# A nanobody against a Flavobacteriaceae suppressor of fused domain protein

The target was a suppressor of fused domain protein from Flavobacteriaceae, and the sequence used may represent just one domain of it.

Target sequence: MYYFSEHIEGTGFATMELLNPDGNGPKPNVIGTYELVAFTKEKYHNIEDSGTPFNKIERHICGLFTTIGNYSSQAVLNPKETCEVPTDQEENACLIFDAYKGFQISDRIHHLLLCLQVFRSEMDFARANGTDKLIDLLKDAGHYPYSDLNREKVA

Starting nanobody (VHH): EVQLQASGGGLVQAGGSLRLSCAASGSLDPDRIMAWYRQSPGKERELVAKSFGGITYYADSVKGRFTISNDAAKNTVDLQMNSLKPEDTAVYYCNAQPLFRISRYGDDDDVWGQGTQVTVSS

Computed backbone of the complex, before any changes:
């Protein structure tokens, strides 16, 4: 998993090589092949303390990416869709997806698919009203593209 | 589709142990969440333990005492319950849930097993 803090406050996380050479892994979506990306406002740490807020969100995001990478070969994950996935906690994670950044790799379009965790009420709002409307509310509140849930709900 | 059958309940004294088993028709596919719930009289059904992709979760009230596991030889998902307390008395249900609930496909239904009664006497 790559860590980065390019032009955005906090830390970004990205998967590497979701599509295995033997064809296992997530199927291409309507844009093409992709890696997952997620963000937190917490600052990157390369330290051994496992109790920090960064380490907690890091472990959480890593768990989400592992779950998606291991089991999503039966599901196509498109931008603007919502999804529930299990976590190592009681509650499922409620997610929305968005096309974050595209680029050309050799002969194909490859892109970063944003995996953005939201509150259940927000996911329900997106399902009822459209994911774009939720994204607009998140942007207006300064929460997009972050998966941090230590914030006020916008829906 | 997966069909579930729970077994292993019974009467046991406090401090005792029981092992519940949940047999699934067909393969226990890692693309499903396997879970145990319980319901005491007059209370809501609560999640006790879940397992998916090598990851486990336990409710705080059972952590350290209960263990969820797969038994590939018997094609079961088991709940080993140790150090049982009277408050563990409940009907226990096994459950299989979709791993991904994606809006485009609609909601798949959970699959529930029949409950098995566990009674812990003081």
């Amino acid at each position: 998993m790559y860590y980065f803090s390019e032009h955005i406050e906090g830390t970004g996380f990205a998967t590497m090589e979701l599509l295995n050479p033997d064809g296992n892994g997530p199927k291409p979506n309507v844009i093409g092949t992709y890696e997952l990306v997620a963000f937190t406002k917490e600052k990157y740490h390369n330290i051994e303390d496992s109790g920090t807020p960064f380490n907690k969100i890091e472990r959480h995001i890593c768990g989400l990416f592992t779950t998606i990478g291991n089991y999503s070969s039966q599901a196509v994950l498109n931008p603007k869709e919502t999804c529930e996935v299990p976590t190592d906690q009681e509650e499922n994670a409620c997610l929305i997806f968005d096309a974050y950044k595209g680029f050309q790799i050799s002969d194909r379009i490859h892109h970063l698919l944003l995996c953005l965790q939201v509150f259940r009420s927000e996911m329900d709002f997106a399902r009822a009203n459209g994911t774009d409307k939720l994204i607009d509310l998140l942007k207006d509140a300064g929460h997009y593209p972050y998966s941090d849930l230590n914030r006020e709900k916008v829906a | 589709e997966v069909q579930l059958q729970a077994s292993g309940g019974g009467l046991v004294q406090a401090g005792g142990s029981l092992r519940l088993s949940c047999a699934a028709s067909g393969s226990l596919d890692p693309d499903r969440i396997m879970a145990w719930y319980r319901q005491s009289p007059g209370k809501e059904r609560e999640l006790v333990a879940k397992s998916f992709g090598g990851i486990t979760y336990y409710a705080d009230s059972v952590k350290g005492r209960f263990t969820i596991s797969n038994d590939a030889a018997k094609n079961t998902v088991d709940l080993q319950m140790n150090s049982l307390k009277p408050e563990d008395t409940a009907v226990y249900y096994c459950n299989a849930q979709p791993l991904f609930r994606i809006s485009r496909y609609g909601d798949d239904d959970d699959v529930w097993g029949q409950g098995t009664q566990v009674t812990v006497s003081s």

The site on the target comprised a helical surface around Thr67, Ile68 and Tyr71, a loop from Gln74 to Asn78, a strand from Glu81 to Val85, and an acidic loop from Pro86 to Glu90, with Arg127 nearby. Numbering is sequential along each chain, with no antibody scheme applied.

All structures and binding outcomes here were computed, and none was measured. Each variant was compared with the working design, the best sequence up to that point.

## 1. Tyr57Val

The predicted outcome of Tyr57Val was a loss of affinity. In the binder's CDR2, Tyr57 lay against target Asp88, Gln89 and Glu90. Valine still reached them, but presumably covered the loop less well than a ring. The binder's Lys50 also traded a hydrogen bond to the target's Thr87 backbone for one to Asn92, and binder Asp60 hydrogen-bonded through its backbone to Glu90, bringing like charges close.

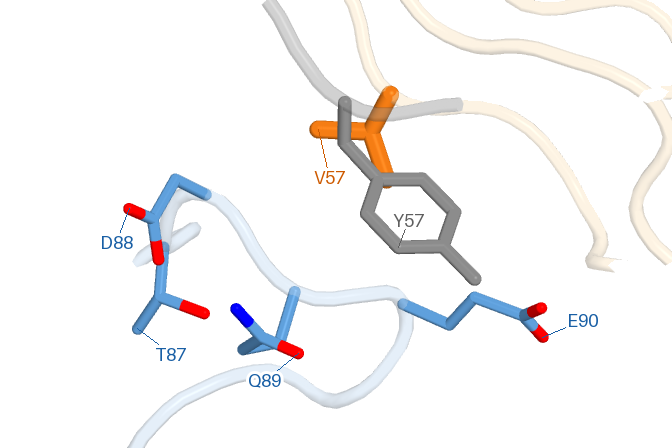
Tyr57Val beside target Thr87 to Glu90, with the old side chain gray, the new one orange and target residues blue. In every panel, a dashed line is a polar contact in that particular model; the text goes by what most predictions agree on, which may be fewer bonds.

## 2. Phe52Leu

With Phe52Leu in place, the binder was predicted to fall far behind the working design. The CDR2 phenylalanine had rested on target Pro86 and Thr87, whereas leucine met Tyr71 instead. Binder Asp31 lost its hydrogen bond to Gln74, Lys50 lost its bond to Thr87, and Ile55 left Asp88. New contacts, including a salt bridge from binder Arg101 to Glu84, did not compensate, suggesting that the ring helped seat the whole interface.

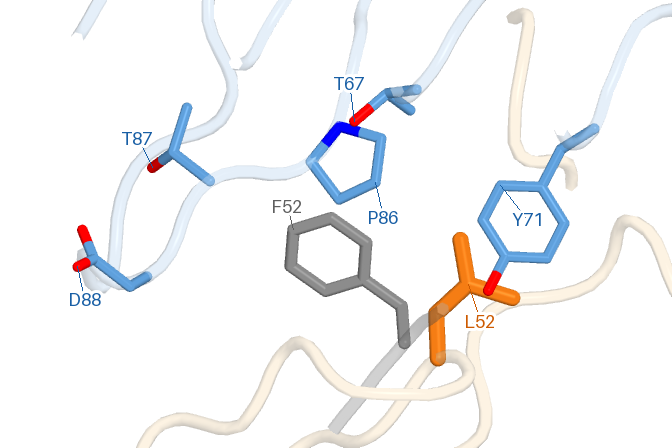
Phe52Leu with target Tyr71, Pro86, Thr87 and neighbors.

## 3. Ile55Leu

Introducing Ile55Leu was expected to weaken binding. Ile55 in CDR2 leaned on target Asp88, but leucine found no lasting contact. Since the two are isomers, the difference probably lay in shape, with branching close to the backbone better suited to this spot.

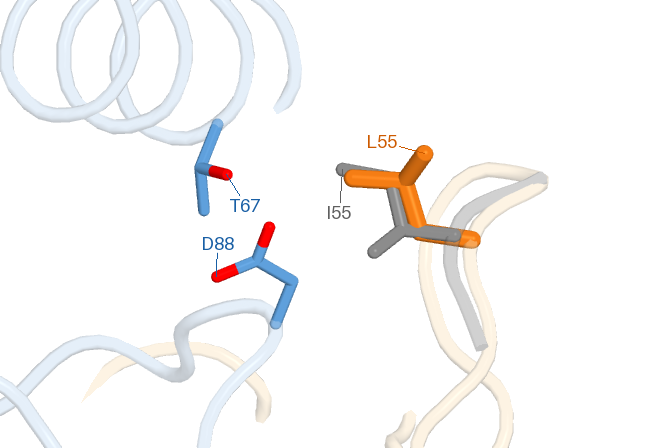
Ile55Leu with target Thr67 and Asp88.

## 4. Asp31Gln

With Asp31Gln, the binder likely ranked alongside the working design. Asp31 in CDR1 touched and hydrogen-bonded to target Gln74. Glutamine gave up that bond but lay against both Gln74 and Tyr71, apparently an even exchange.

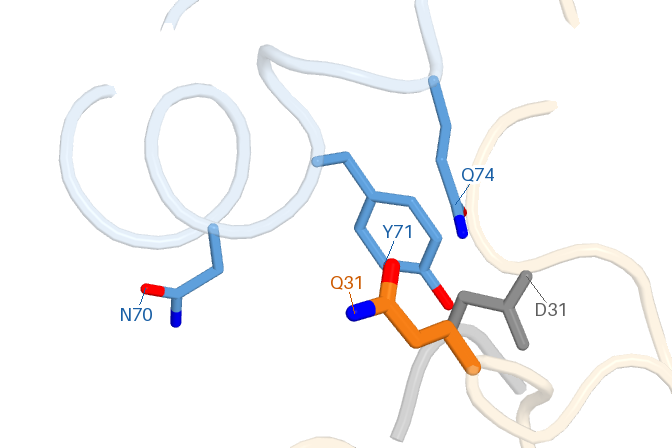
Asp31Gln with target Asn70, Tyr71 and Gln74.

## 5. Asp31Tyr

For Asp31Tyr, the prediction was essentially unchanged affinity. Tyrosine likewise replaced the hydrogen bond with packing on target Tyr71 and Gln74. Neither the negative charge nor the small size of aspartate seemed necessary here.

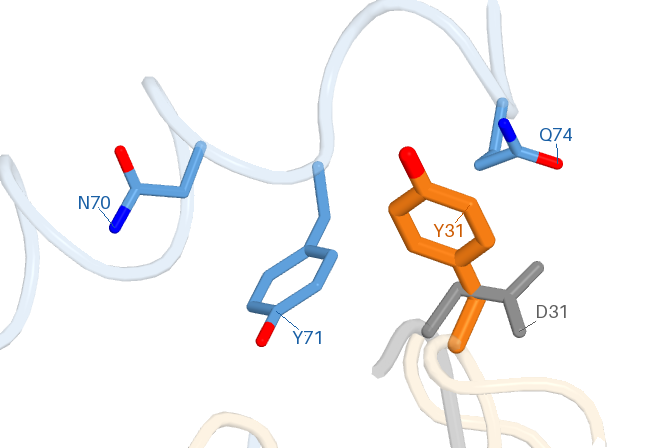
Asp31Tyr with target Asn70, Tyr71 and Gln74.

## 6. Arg101Tyr

Carrying Arg101Tyr, the binder was predicted to do much worse than the working design. Arg101 in CDR3 paired backbone to backbone with target Glu84, lay against that residue, and hydrogen-bonded through its backbone to Arg127. The variant could not be placed reliably on the target. Tyrosine has the same backbone groups, so the flexible, positive side chain probably mattered beside the acidic Glu84.

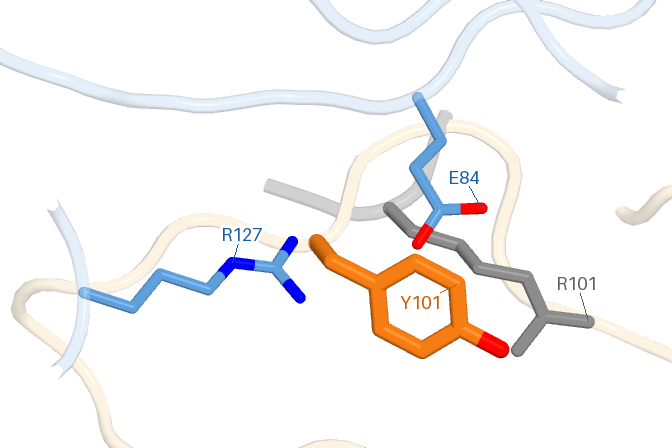
Arg101Tyr with target Glu84 and Arg127.

## 7. Phe52His

Binding was expected to weaken sharply on introducing Phe52His. The phenylalanine's packing on target Pro86 and Thr87 gave way to an uncertain binding mode. Histidine is aromatic too, but its smaller, more polar ring was presumably a poor partner for proline.

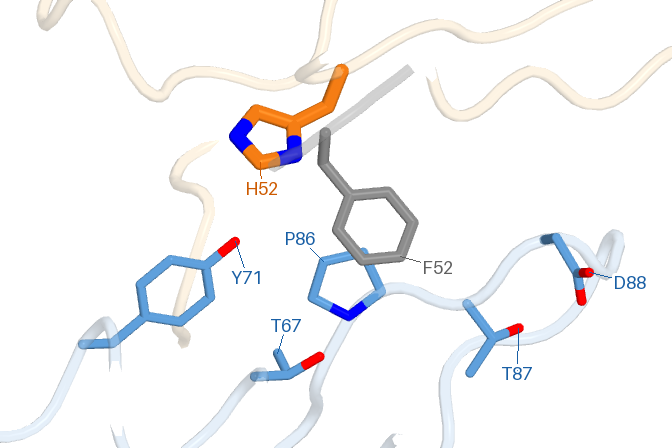
Phe52His with target Tyr71, Pro86, Thr87 and neighbors.

## 8. Ile33Gln

Ile33Gln likely left the binder level with the working design. Ile33 in CDR1 sat against target Pro86, which glutamine only grazed. Meanwhile, binder Phe100 reached Ala75 and Arg101 formed a salt bridge with Glu84. Either these gains offset the loss, or the original contact contributed little.

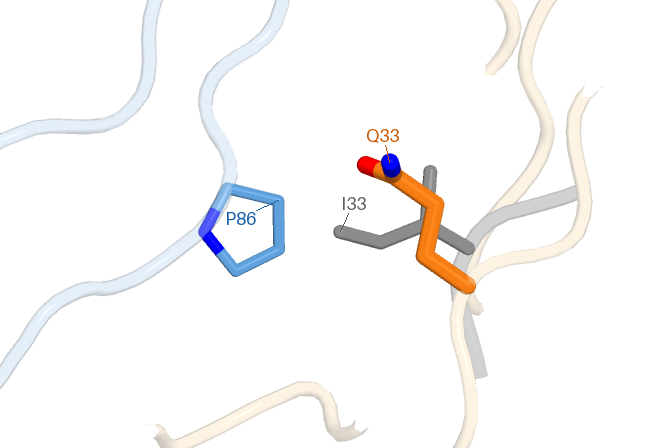
Ile33Gln with target Pro86.

## 9. Tyr57Asp

The predicted result of Tyr57Asp was a large loss of affinity. Where tyrosine had covered target Asp88 to Glu90, no dependable arrangement emerged with aspartate. The mutation removed the ring and added negative charge beside an acidic loop, and either could have hurt.

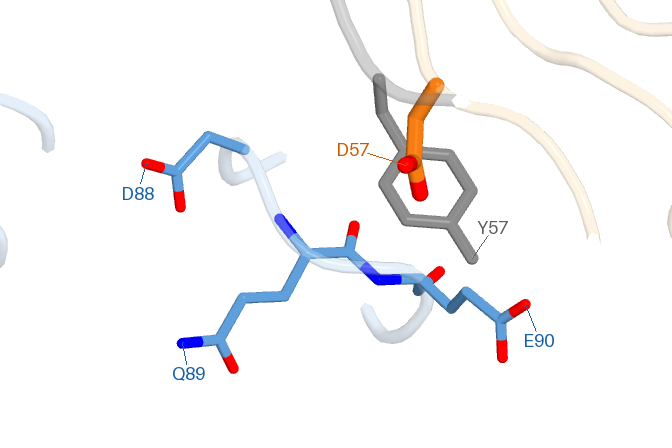
Tyr57Asp with target Asp88, Gln89 and Glu90.

## 10. Ser103Pro

With Ser103Pro in place, the binder was predicted to outperform the working design. Ser103 in CDR3 had hydrogen-bonded to both the backbone and the side chain of target Thr82. Proline, lacking a hydroxyl and an amide hydrogen, gave up those bonds and packed against Arg127. Binder Phe100 gained Ala75 but left Thr67, and Ile102 left Leu77.

The new packing, perhaps with a stiffer CDR3, apparently outweighed the lost bonds. Ser103Pro was carried forward into the working design.

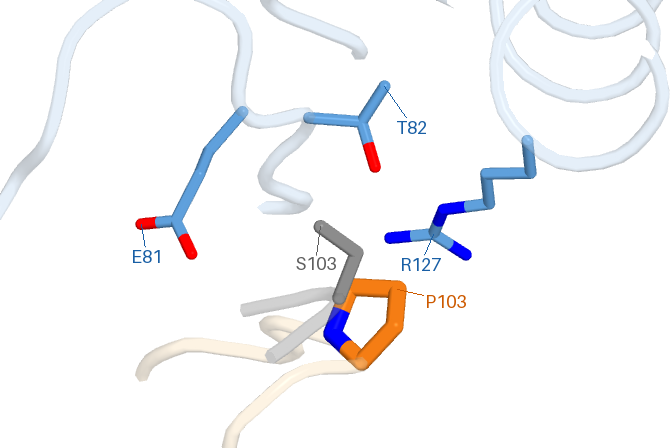
Ser103Pro with target Glu81, Thr82 and Arg127.

## 11. Gly106Arg

Adding Gly106Arg was expected to leave binding about the same. Neither glycine nor arginine at this CDR3 position made persistent contact with the target, so the added charge seemed to have no partner.

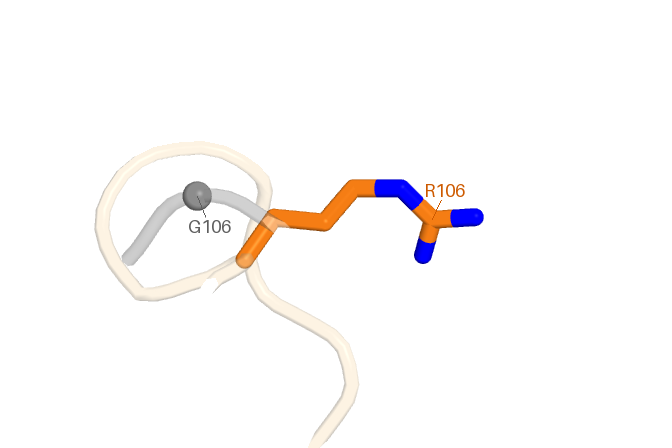
Gly106Arg, with no target residue near enough to be drawn.

## 12. Tyr57Arg

With Tyr57Arg, the binder likely ranked far below the working design. A positive charge might seem suited to target Asp88 and Glu90, yet replacing the tyrosine that lay on them left no well-defined complex. With both charges faring badly, the missing ring was the simpler explanation.

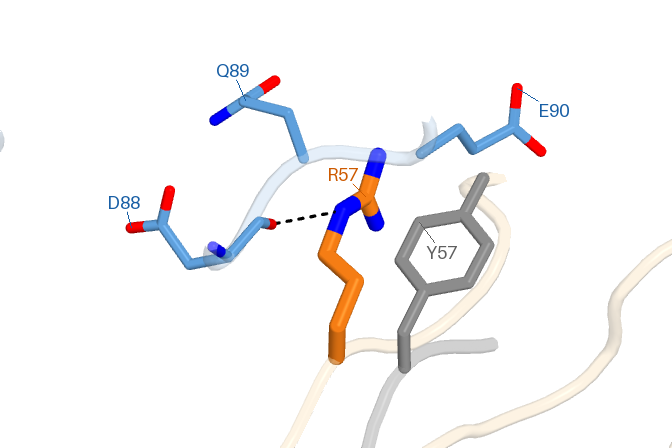
Tyr57Arg with target Asp88, Gln89 and Glu90.

## 13. Ile33Val

For Ile33Val, no appreciable change in affinity was predicted. Valine, one carbon smaller, kept this CDR1 position against target Pro86. Together with the glutamine variant, this suggested a tolerant position.

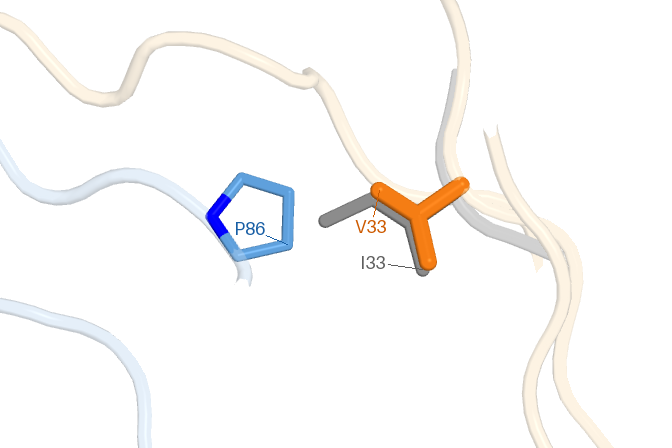
Ile33Val with target Pro86.

## 14. Phe100Leu

Once Phe100Leu was in place, the binder was predicted to surpass the working design. Phe100 in CDR3 occupied a hydrophobic patch formed by target Ile68, Tyr71, Ala75, Leu77, Cys83 and Val85. Leucine let go of Ala75 and Leu77 but kept the rest, while binder Leu99 gained contact with Thr67.

The smaller, more flexible side chain may have fitted the patch better and let its neighbor settle against the helix. Phe100Leu joined Ser103Pro in the working design.

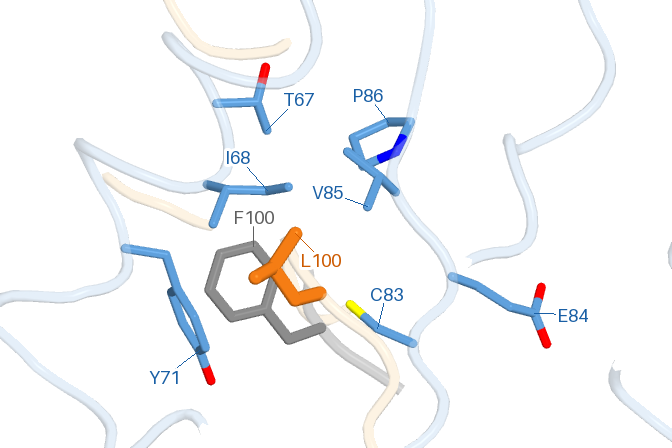
Phe100Leu with target Ile68, Tyr71, Cys83, Val85 and neighbors.

## 15. Phe52Val

Introducing Phe52Val was expected to weaken binding greatly. Valine kept the contact with target Pro86 but no longer reached Thr87. As with leucine, hydrophobicity alone did not seem to replace the broad, flat ring.

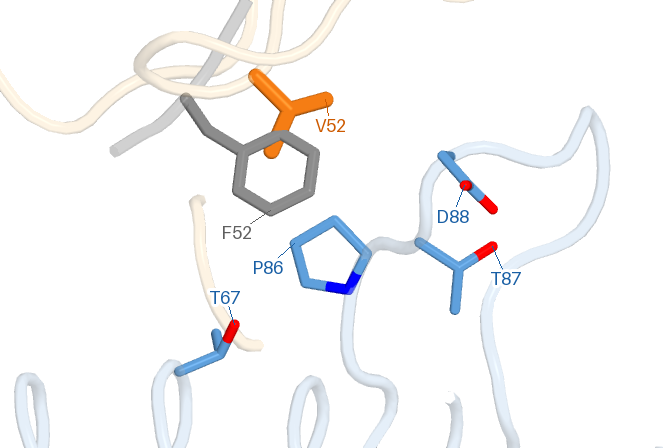
Phe52Val with target Thr67, Pro86, Thr87 and Asp88.

## 16. Tyr57Phe

Tyr57Phe likely put the binder on a par with the working design. Phenylalanine covered target Asp88, Gln89 and Glu90 as tyrosine had. The hydroxyl therefore appeared dispensable, pointing to the ring as what valine, aspartate and arginine had lacked.

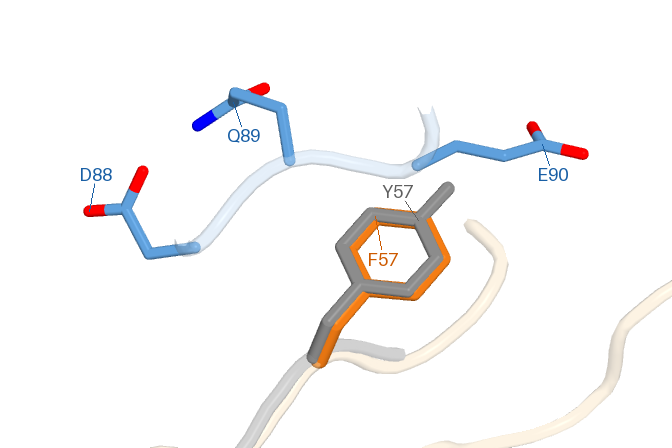
Tyr57Phe with target Asp88, Gln89 and Glu90.

## 17. Phe52Glu

The prediction for Phe52Glu was a steep drop in affinity. Glutamate lost the packing on target Pro86 and Thr87 and held no stable contact of its own, while binder Leu99 also came away from Pro86. Losing the ring probably explained most of this, and repulsion from target Asp88 may have added to it.

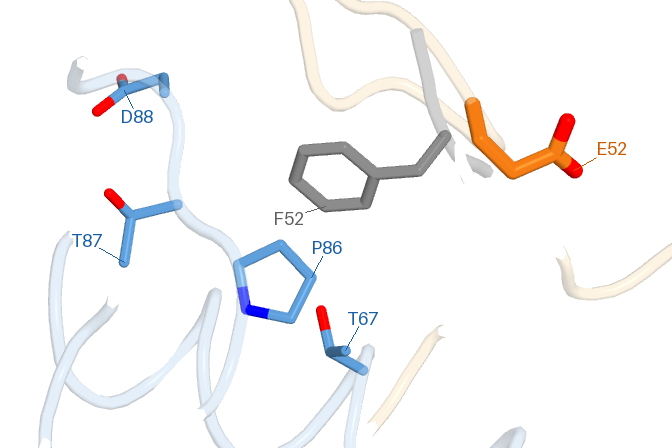
Phe52Glu with target Thr67, Pro86, Thr87 and Asp88.

## The final design

The best design was Phe100Leu/Ser103Pro. It was predicted to bind far better than the starting nanobody, with a confidently modelled interface.

Final sequence: EVQLQASGGGLVQAGGSLRLSCAASGSLDPDRIMAWYRQSPGKERELVAKSFGGITYYADSVKGRFTISNDAAKNTVDLQMNSLKPEDTAVYYCNAQPLLRIPRYGDDDDVWGQGTQVTVSS

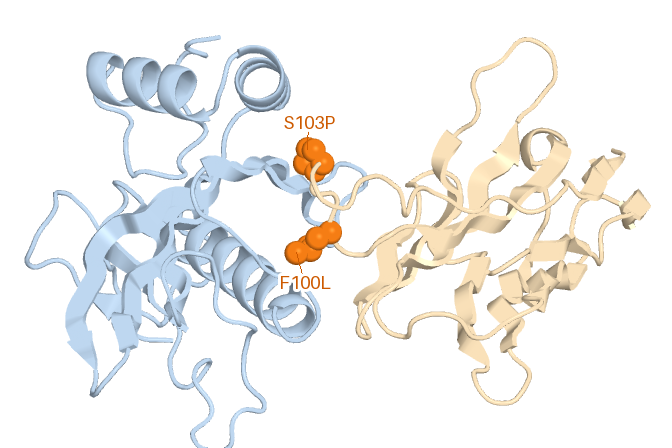
The final complex, with the target pale blue, the binder pale orange and the side chains that differ from the start as orange spheres.

## What this target wants from a binder

Along the target's Pro86 to Glu90 loop, the predictions favored aromatic rings from CDR2: phenylalanine at binder position 52, and tyrosine or phenylalanine at 57. Isoleucine was preferred to leucine at 55, against Asp88.

In CDR3, they favored leucine over phenylalanine at 100, in the patch around target Ile68, Tyr71, Cys83 and Val85. Arginine was preferred at 101, beside Glu84, and proline at 103, against Arg127. The binder's Lys50 hydrogen bonds to the loop backbone, Leu99 packing and Arg104 salt bridge to Glu81 also featured in the final model, but those residues were never mutated.

Binder positions 31, 33 and 106 tolerated the mutations tried, with no predicted gain. The changes to avoid, according to the predictions, were replacing Phe52, even with histidine or leucine, putting tyrosine at 101, and swapping the ring at 57 for a small side chain or a charge of either sign.